# Minibinder mutations against a Prolixibacteraceae HEPN domain-containing protein

Target, a HEPN domain-containing protein from Prolixibacteraceae (possibly one domain of it): MNFKTIAMEWESYYKEAADYYKTALGASEKKTLGNLVIYNVVAMSIENYMTSVLMKSGFIPEHSSISSMYRELKKNHNAPEEFHAEVRFMNRFMNFCSLEPTPEILPTDDEIKRMVSFATSLKEWTSDYLVTQP

Starting minibinder, 83 residues: MTRELRIRIDENGTVEVELRIGDKVYAIAVDRNSNARIIGPSSADSREARKIFRILTILAGLYREYGASREELEELLDRMMRQ

Modelled complex:
């Protein structure tokens, strides 16, 4: 993958993140989707926002966990320290790193609102970062 | 690489979603209480697998809770599998 291809792909991740964000926000506000669906949509929004920043900087993440990407964003891209608590919060739900049959913890409405609030903050940071880092 | 999506609801209200990509099969079940569990594959701890399982969980919810058609789910799957 050359530099031109990588630059085009970060824009795709950014646009997908914005679409997932709008879907999660609207569904949360209007209660049009169940919380299992909303959680996974907002998680994909967060993952894609983080991926877009990393790819624009020339880093191709091989693992897309929210925790691993935040660690890189904090270390090398000045991501806010206050995101750390929200990243840990996101990881309390639906851990696909285990293949054992375990019940998934379904987020409450308030927990979904917290996740959407985190996605909003990340969207704002990501947008500012991508504008100021040509 | 070929994709085939299979989705069904059993008599207990559990939605099973299976996606075949080449020789790999990814499957999840979402019971009536919205508890999701991975059916397979047993070794999927990768970025691709995690993304696929999120997608399948979303499709299961849309199918059961909001009556999405197979065609709508297949179009959404194609969009979400894009990078």
């Amino acid at each position: 993958m050359n530099f031109k291809t990588i630059a085009m792909e970060w824009e795709s991740y950014y646009k997908e993140a914005a679409d997932y964000y709008k879907t999660a926000l609207g569904a949360s506000e209007k209660k049009t989707l169940g919380n299992l669906v909303i959680y996974n949509v907002v998680a994909m929004s967060i993952e894609n926002y983080m991926t877009s920043v990393l790819m624009k900087s020339g880093f191709i993440p091989e693992h897309s966990s929210i925790s691993s990407m935040y660690r890189e964003l904090k270390k090398n891209h000045n991501a806010p320290e206050e995101f750390h608590a929200e990243v840990r919060f996101m990881n309390r739900f639906m851990n696909f790193c285990s293949l054992e049959p375990t019940p998934e913890i379904l987020p409450t409405d308030d927990e979904i609102k917290r996740m959407v609030s985190f996605a909003t903050s990340l969207k704002e940071w990501t947008s500012d970062y991508l504008v100021t880092q040509p | 690489m070929t994709r085939e999506l299979r989705i069904r609801i059993d008599e207990n209200g559990t939605v099973e979603v299976e996606l075949r990509i080449g020789d790999k099969v990814y499957a999840i079940a979402v019971d009536r209480n919205s508890n999701a569990r991975i059916i397979g594959p047993s070794s999927a701890d990768s970025r691709e697998a995690r993304k696929i399982f999120r997608i399948l969980t979303i499709l299961a919810g849309l199918y059961r809770e909001y009556g999405a058609s197979r065609e709508e789910l297949e179009e959404l799957l194609d969009r979400m599998m894009r990078q």

The site is a helical face carrying target Leu36, Val37, Asn40, Val41, Met44 and Glu47, bordered by loops that include target His63, Phe96 and Leu106. The binder lays its first helix across this face, while its second helix reaches target Glu16 and Tyr20.

All structures and binding effects here are computed, and however plausible, none has been measured. Each design adds mutations to the working design, the best so far.

## p.Val30Thr/p.Arg47Val/p.Arg50Thr/p.Phe53Glu

Binder Val30, in the third strand, rests on target Leu36. In the first helix, Arg47 lies along target Glu62, His63 and Ser64, Arg50 meets target Ser65, and Phe53 meets target Phe96. If tested, this design should come out behind the starting one.

The binder shifts. Val47 retains target His63 and Ser64, but Thr50 only grazes target Met94, and Thr30 and Glu53 find no stable partner. Shorter reach and lost hydrophobic contact may both contribute.

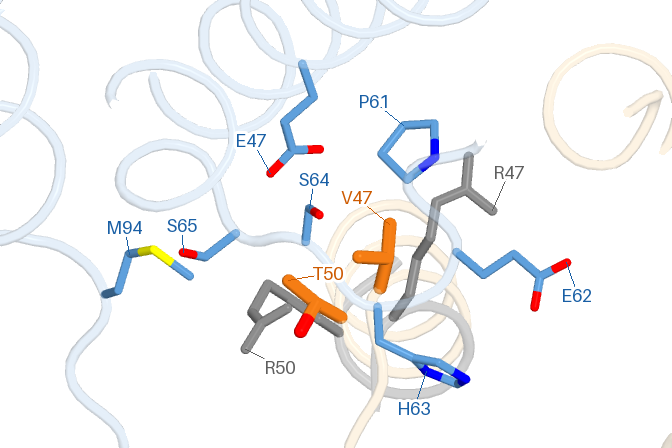
Binder p.Arg47Val/p.Arg50Thr near target Glu62, His63, Ser64 and Ser65, with old side chains gray, new ones orange and target residues blue. Throughout, dashed lines are the polar contacts of just the one model drawn; some don't hold up in repeat predictions, and the text doesn't count them.

## p.Ala36Trp/p.Phe53Glu/p.Ile58Val/p.Tyr66Lys

Binder Ala36, in a loop, brushes target Met94, and Phe53 contacts target Phe96. Ile58 sits against target Asn40 and Val41, while Tyr66 covers target Thr32 and Leu33 and hydrogen-bonds to the Thr32 backbone. In the prediction, this binder performs about like the working design, which stays.

In a shifted pose, Trp36 covers target Leu36 and Val37, and Lys66 keeps a hydrogen bond to target Thr32. Val58 retains only target Val41, and Glu53 skims target Cys97. The added aromatic surface may offset the losses.

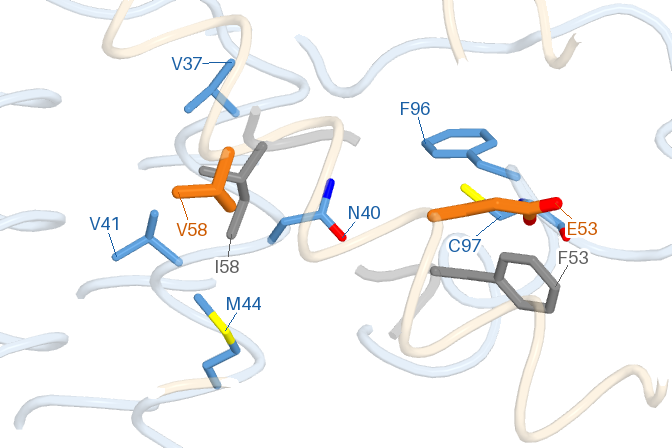
Binder p.Ile58Val/p.Phe53Glu near target Asn40, Val41 and Phe96.

## p.Ser34Lys/p.Ser42Ile/p.Ala44Leu/p.Arg54Gln

In the binder's loops, Ser34 contacts target Leu36 and Leu106, Ser42 grazes target Leu99, and Ala44 has no stable partner. Helical Arg54 hydrogen-bonds to target Asn40, forms a salt bridge with Glu47 and lies against Ala43, Met44 and Phe96. Judged against the working design, the predicted hold is far looser.

No reliable pose emerges. Glutamine may be a poor substitute at this well-connected position, though the bulkier loop residues could also be responsible.

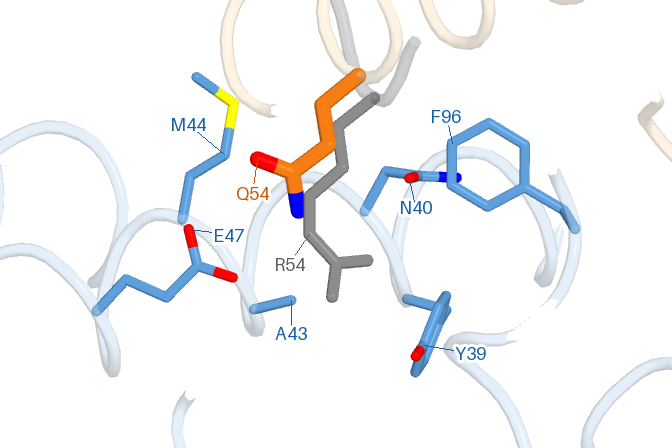
Binder p.Arg54Gln near target Asn40, Met44, Glu47 and Phe96.

## p.Ile58Ser

Binder Ile58, in the first helix, presses against target Asn40 and Val41. The computed call is that binding is sharply down.

This mutation alone leaves the binder without a dependable placement. Small, polar serine probably leaves a hydrophobic patch unfilled.

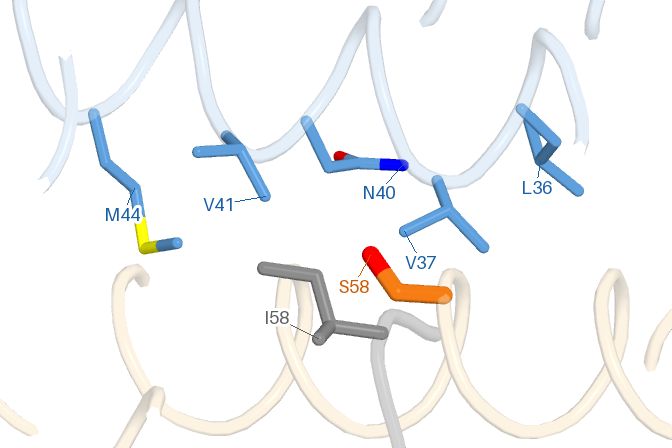
Binder p.Ile58Ser near target Val37, Asn40 and Val41.

## p.Ser34Leu/p.Arg50Asp/p.Arg54Trp/p.Tyr66Met

Binder Ser34 touches target Leu36 and Leu106, Arg50 target Ser65, and Tyr66 target Thr32 and Leu33. Arg54 bridges target Asn40 and Glu47. Following these mutations, the modelled complex shows severely impaired binding.

Its arrangement is uncertain. Tryptophan may crowd the site, and aspartate could bring negative charge near target Glu47, but neither effect is isolated.

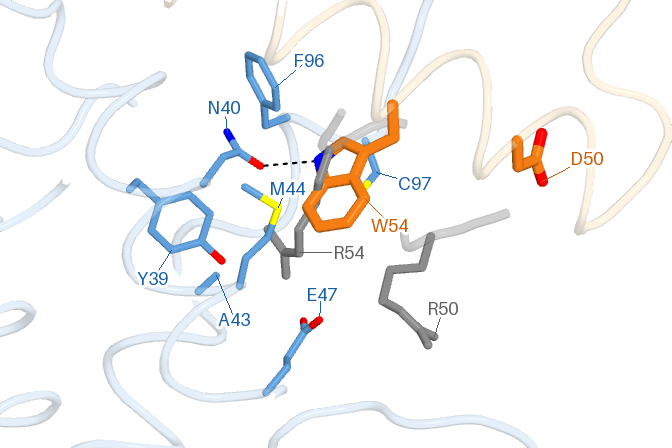
Binder p.Arg54Trp/p.Arg50Asp near target Asn40, Glu47 and Phe96.

## p.Ala36Arg/p.Ile38Leu/p.Ile58His/p.Leu62Val

Binder Ala36 brushes target Met94, and loop residue Ile38 contacts target Phe96 and Leu99. Ile58 rests on target Asn40 and Val41, while Leu62 grazes target Leu33 and Val37. This design is expected to finish far behind the working design.

No convincing complex forms in the model. Given the serine result, a polar ring at binder position 58 is a reasonable suspect.

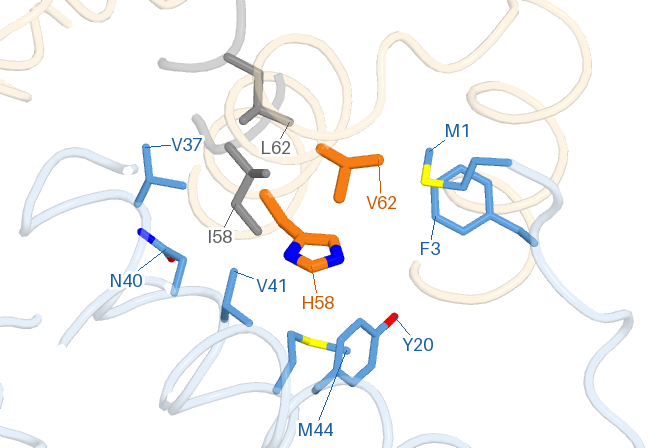
Binder p.Ile58His/p.Leu62Val near target Val37, Asn40 and Val41.

## p.Ile58Tyr

Only binder Ile58 changes, at its contact with target Asn40 and Val41. As modelled, the binder greatly underperforms the working design.

Again the pose cannot be trusted. Tyrosine is probably too bulky, so this spot appears to select for shape as well as hydrophobicity.

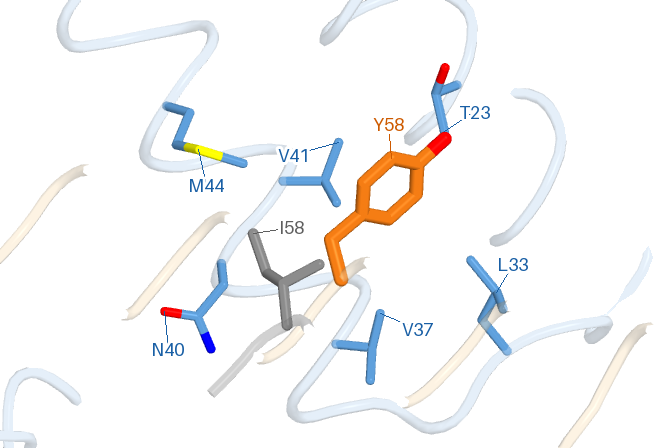
Binder p.Ile58Tyr near target Val37, Asn40, Val41 and Met44.

## p.Pro41Ala/p.Arg50Met/p.Ile58Val/p.Leu62Val

Binder Pro41 has no lasting target contact. Arg50 meets target Ser65, Ile58 target Asn40 and Val41, and Leu62 lightly touches target Leu33 and Val37. The computed hold is looser than the working design's.

Met50 reaches target Met94 and Phe96, Val58 moves to target Val37, Val62 only skims that residue, and Ala41 stays free. Binder Arg79 loses its salt bridge to target Asp19. The new methionine contacts may not compensate for thinner packing along the helix.

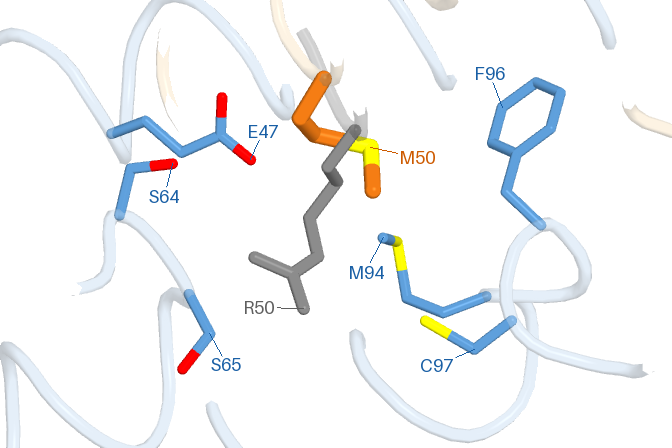
Binder p.Arg50Met near target Ser65, Met94 and Phe96.

## p.Arg54His

Binder Arg54 links target Asn40 and Glu47 while lying against target Ala43, Met44 and Phe96. Predicted binding is sharply up, and this becomes the working design.

His54 hydrogen-bonds to both target Asn40 and Glu47 and nestles against Met44, Met94 and Phe96. Binder Arg50 takes over the salt bridge to target Glu47, and binder Lys51 gains one to target Glu16, although binder Arg79 lets go of target Asp19. The compact ring likely suits this partly polar, partly hydrophobic pocket and leaves room for its charged neighbors to engage.

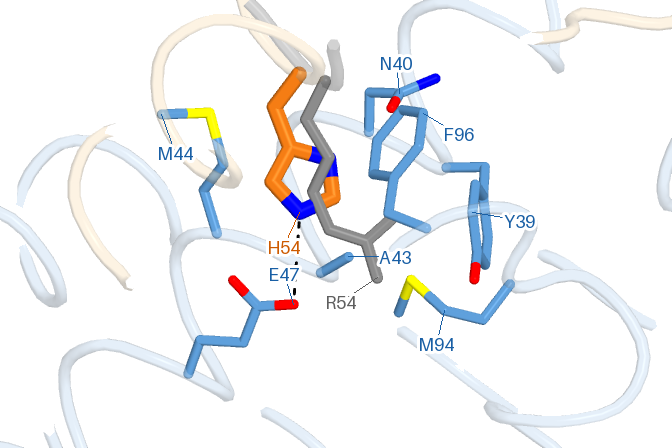
Binder p.Arg54His near target Asn40, Met44, Glu47, Met94 and Phe96.

## p.Ser34Val/p.Asp45Asn/p.Phe53Lys/p.Ile58Phe

Binder Ser34 contacts target Leu36 and Leu106, and the Asp45 backbone hydrogen-bonds to target His63. Phe53 meets target Phe96, and Ile58 now spans target Val37, Asn40 and Val41. With these mutations, predicted binding is heavily impaired relative to the His54 working design.

The binder has no clear placement. Phenylalanine at position 58 may crowd the site as tyrosine seems to, though the other mutations could contribute.

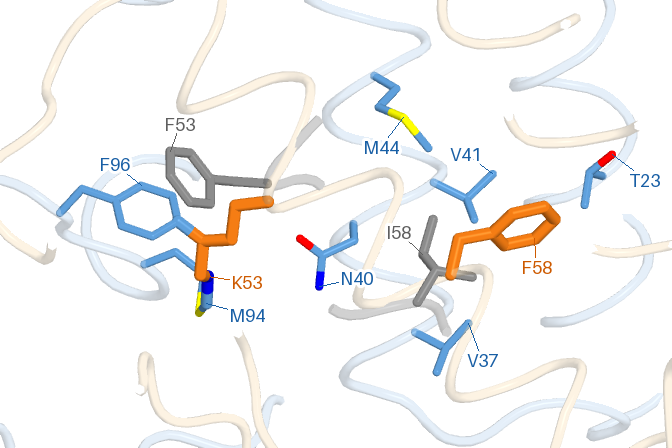
Binder p.Ile58Phe/p.Phe53Lys near target Val37, Val41 and Phe96.

## p.Leu62Tyr

Binder Leu62, in the first helix, rests on target Val37. If tested, this design should fall well behind the working design.

Tyr62 keeps that contact and adds target Leu33, while binder Met80 loses target Tyr20. These contacts do not explain so large a drop, though the bigger ring might disturb how the helices sit.

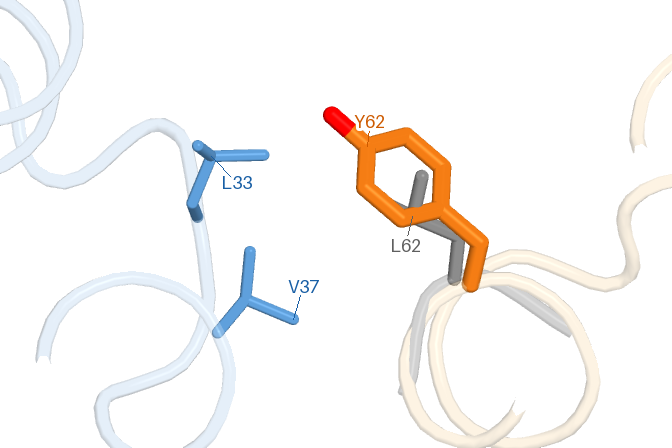
Binder p.Leu62Tyr near target Leu33 and Val37.

## p.Phe53Leu/p.Ile58Val/p.Glu65Lys/p.Met80Phe

Binder Phe53 contacts target Phe96, and Ile58 spans target Val37, Asn40 and Val41. Glu65 hydrogen-bonds to the target Gly34 backbone, and Met80, in the second helix, touches target Tyr20 and Met44. The computed binder underperforms the working design by a wide margin.

Leu53 hardly reaches target Phe96, Val58 keeps only target Val37, and Phe80 only target Tyr20. Lys65 lies against target Leu33 and Gly34 without the hydrogen bond. Several modest losses probably add up.

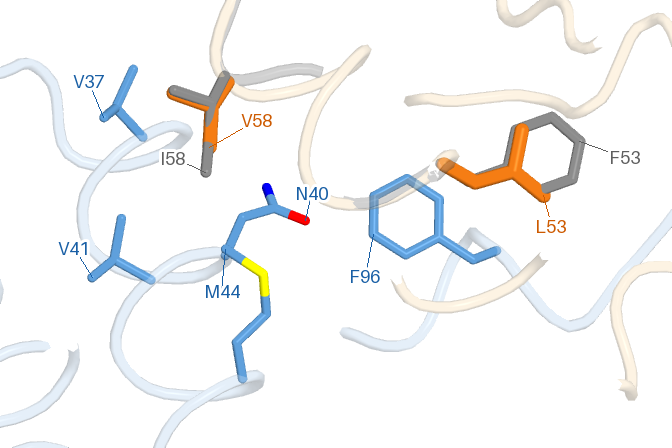
Binder p.Ile58Val/p.Phe53Leu near target Val37, Asn40, Val41 and Phe96.

## p.Arg37Lys/p.Arg50Leu/p.Lys51Gln/p.Glu65Lys

Binder Arg37 grazes target Asn95, and Glu65 bonds to the target Gly34 backbone. Arg50 and Lys51 form salt bridges with target Glu47 and Glu16, respectively, and Lys51 also touches target Met44. Against the working design, the expected hold is much looser.

No trustworthy pose results. Neutral leucine and glutamine cannot form those salt bridges, a plausible cause among several.

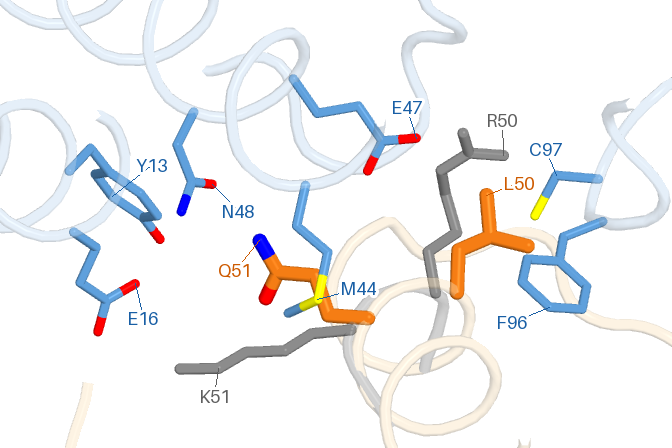
Binder p.Arg50Leu/p.Lys51Gln, laid onto the earlier design's pose, near target Glu16, Met44 and Glu47.

## p.Asn33Gly/p.Asn35Val/p.Ile38Pro/p.Phe53Met

In the binder's loops, Asn33 brushes target Leu106, Asn35 contacts target Glu104, and Ile38 meets target Phe96, as does helical Phe53. The modelled call is that binding is up, making this the working design.

Gly33 and Val35 form backbone-to-backbone hydrogen bonds with target Leu106 and Glu104, respectively, and Val35 also fits against target Phe93 and Leu106. Pro38 contacts target Asn95 and Phe96, and Met53 retains target Phe96. Binder Ser34 gives up target Leu36 and Leu106. Strand-like pairing between the loops likely helps, but the credit belongs to the set.

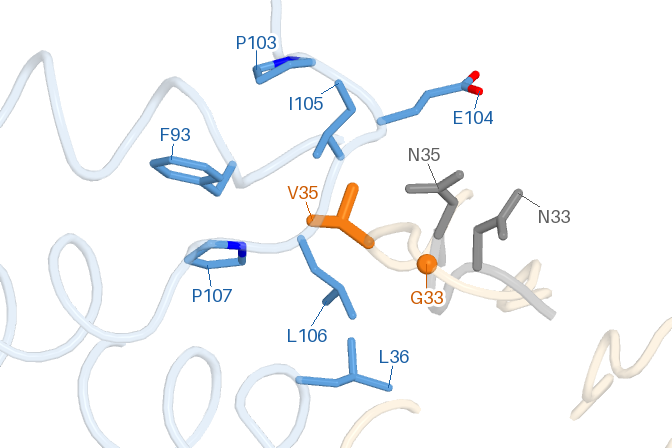
Binder p.Asn35Val/p.Asn33Gly near target Phe93, Glu104 and Leu106.

## p.Arg50Asn

Binder Arg50 now forms a salt bridge with target Glu47, hydrogen-bonds to the target Ser64 backbone and touches target Ser65. Following this mutation, the complex is predicted to show impaired binding.

Asn50 hydrogen-bonds to target Glu47 and touches Ser64, but lacks arginine's charge and reach, which probably matter here. The backbone bonds of binder Gly33 and Val35 also disappear.

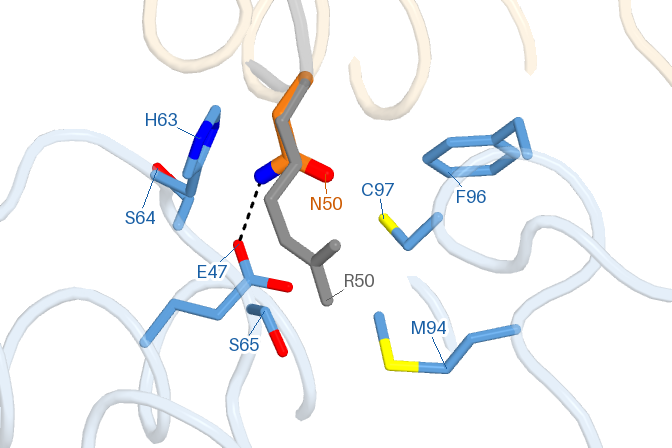
Binder p.Arg50Asn near target Glu47, Ser64 and Ser65.

## p.Gly33Trp

Binder Gly33 pairs its backbone with that of target Leu106. This design is expected to land far behind the working design.

Trp33 only skims target Leu106, and binder Val35 loses target Phe93, Leu106 and its backbone bond to Glu104, despite new contacts elsewhere. Glycine's small size and flexibility probably let the loops pair.

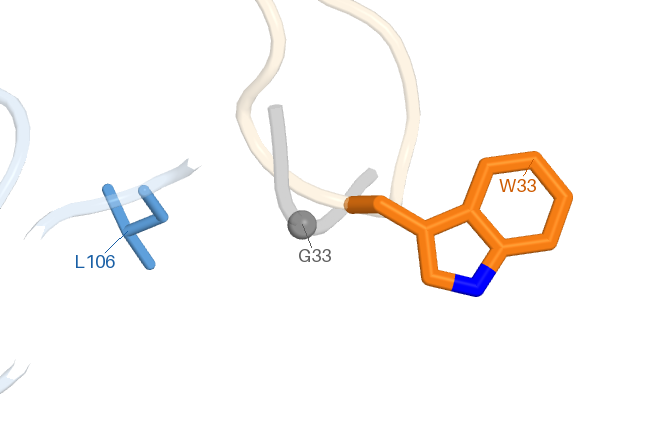
Binder p.Gly33Trp beside target Leu106.

## p.Ser46His/p.Arg50Met/p.His54Leu/p.Thr57Phe

Binder Ser46 grazes target Glu62 and His63, and Thr57 rests on target Leu36 and Asn40. Arg50 engages target Glu47 and Ser64, while His54 bonds to target Asn40 and Glu47. The modelled binder greatly underperforms the working design.

Its position is unresolved. Methionine and leucine cannot replace the polar bonds to target Glu47, and phenylalanine may add crowding.

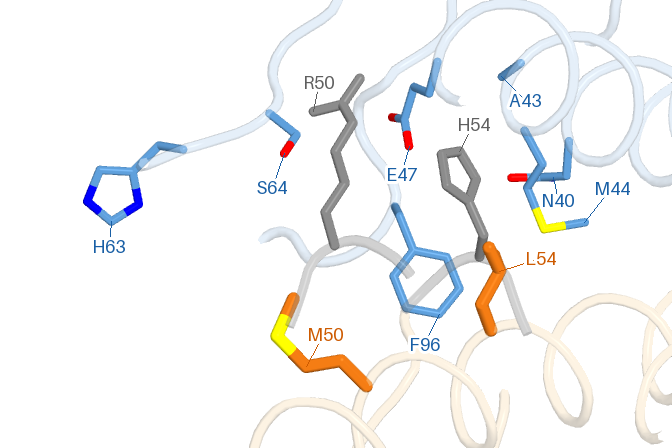
Binder p.His54Leu/p.Arg50Met near target Asn40, Glu47 and Ser64.

## p.Ser46Thr/p.His54Tyr/p.Ile55Thr/p.Glu65Asp

Binder Ser46 brushes target Glu62 and His63, and Ile55 brushes target Met44. His54 hydrogen-bonds to target Asn40 and Glu47, and Glu65 to the target Gly34 backbone. The predicted hold is far looser than the working design's.

Tyr54 fills the pocket and bonds to target Glu47, but no longer to Asn40. Thr46 touches target His63, Thr55 and Asp65 lack stable partners, and binder Val35 loses target Glu104. The missing hydrogen bonds may outweigh the added packing.

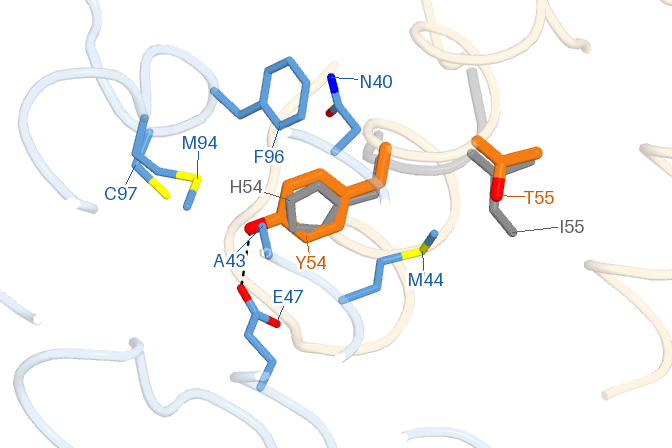
Binder p.His54Tyr/p.Ile55Thr near target Asn40, Met44, Glu47 and Phe96.

## Final design

The best design carries p.Asn33Gly/p.Asn35Val/p.Ile38Pro/p.Phe53Met/p.Arg54His. It has a confidently modelled interface and is predicted to bind far better than the start.

Final sequence: MTRELRIRIDENGTVEVELRIGDKVYAIAVDRGSVARPIGPSSADSREARKIMHILTILAGLYREYGASREELEELLDRMMRQ

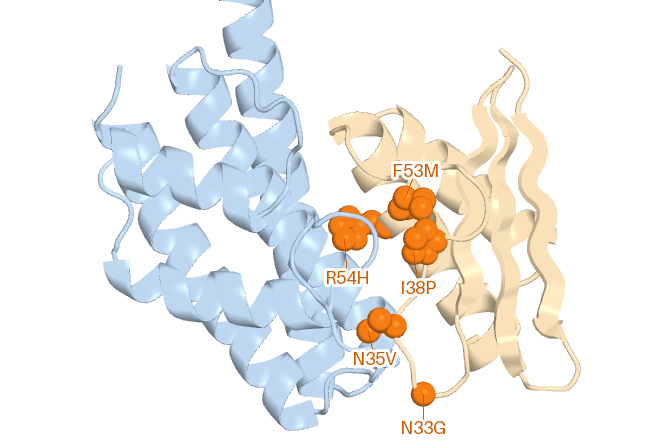
The final complex, with the target pale blue, the binder pale orange and side chains that differ from the start as orange spheres.

## What this target wants

The predictions favor a binder helix anchored by His54, a compact ring bonding to target Asn40 and Glu47, and Ile58, a branched hydrophobic side chain against target Val37 and Val41. They also favor long, positive side chains nearby: binder Arg50 for target Glu47 and, on less direct evidence, Lys51 for target Glu16.

At the edges, the favored binder has Gly33 and Val35 pairing with the target's Glu104–Leu106 backbone, Pro38 and Met53 on target Phe96, and Glu65 reaching the target Gly34 backbone. Of these, only position 33 is changed on its own.

The predictions argue against small polar or aromatic residues at binder position 58, tyrosine at 62, bulk at 33 and a short, neutral side chain at 50.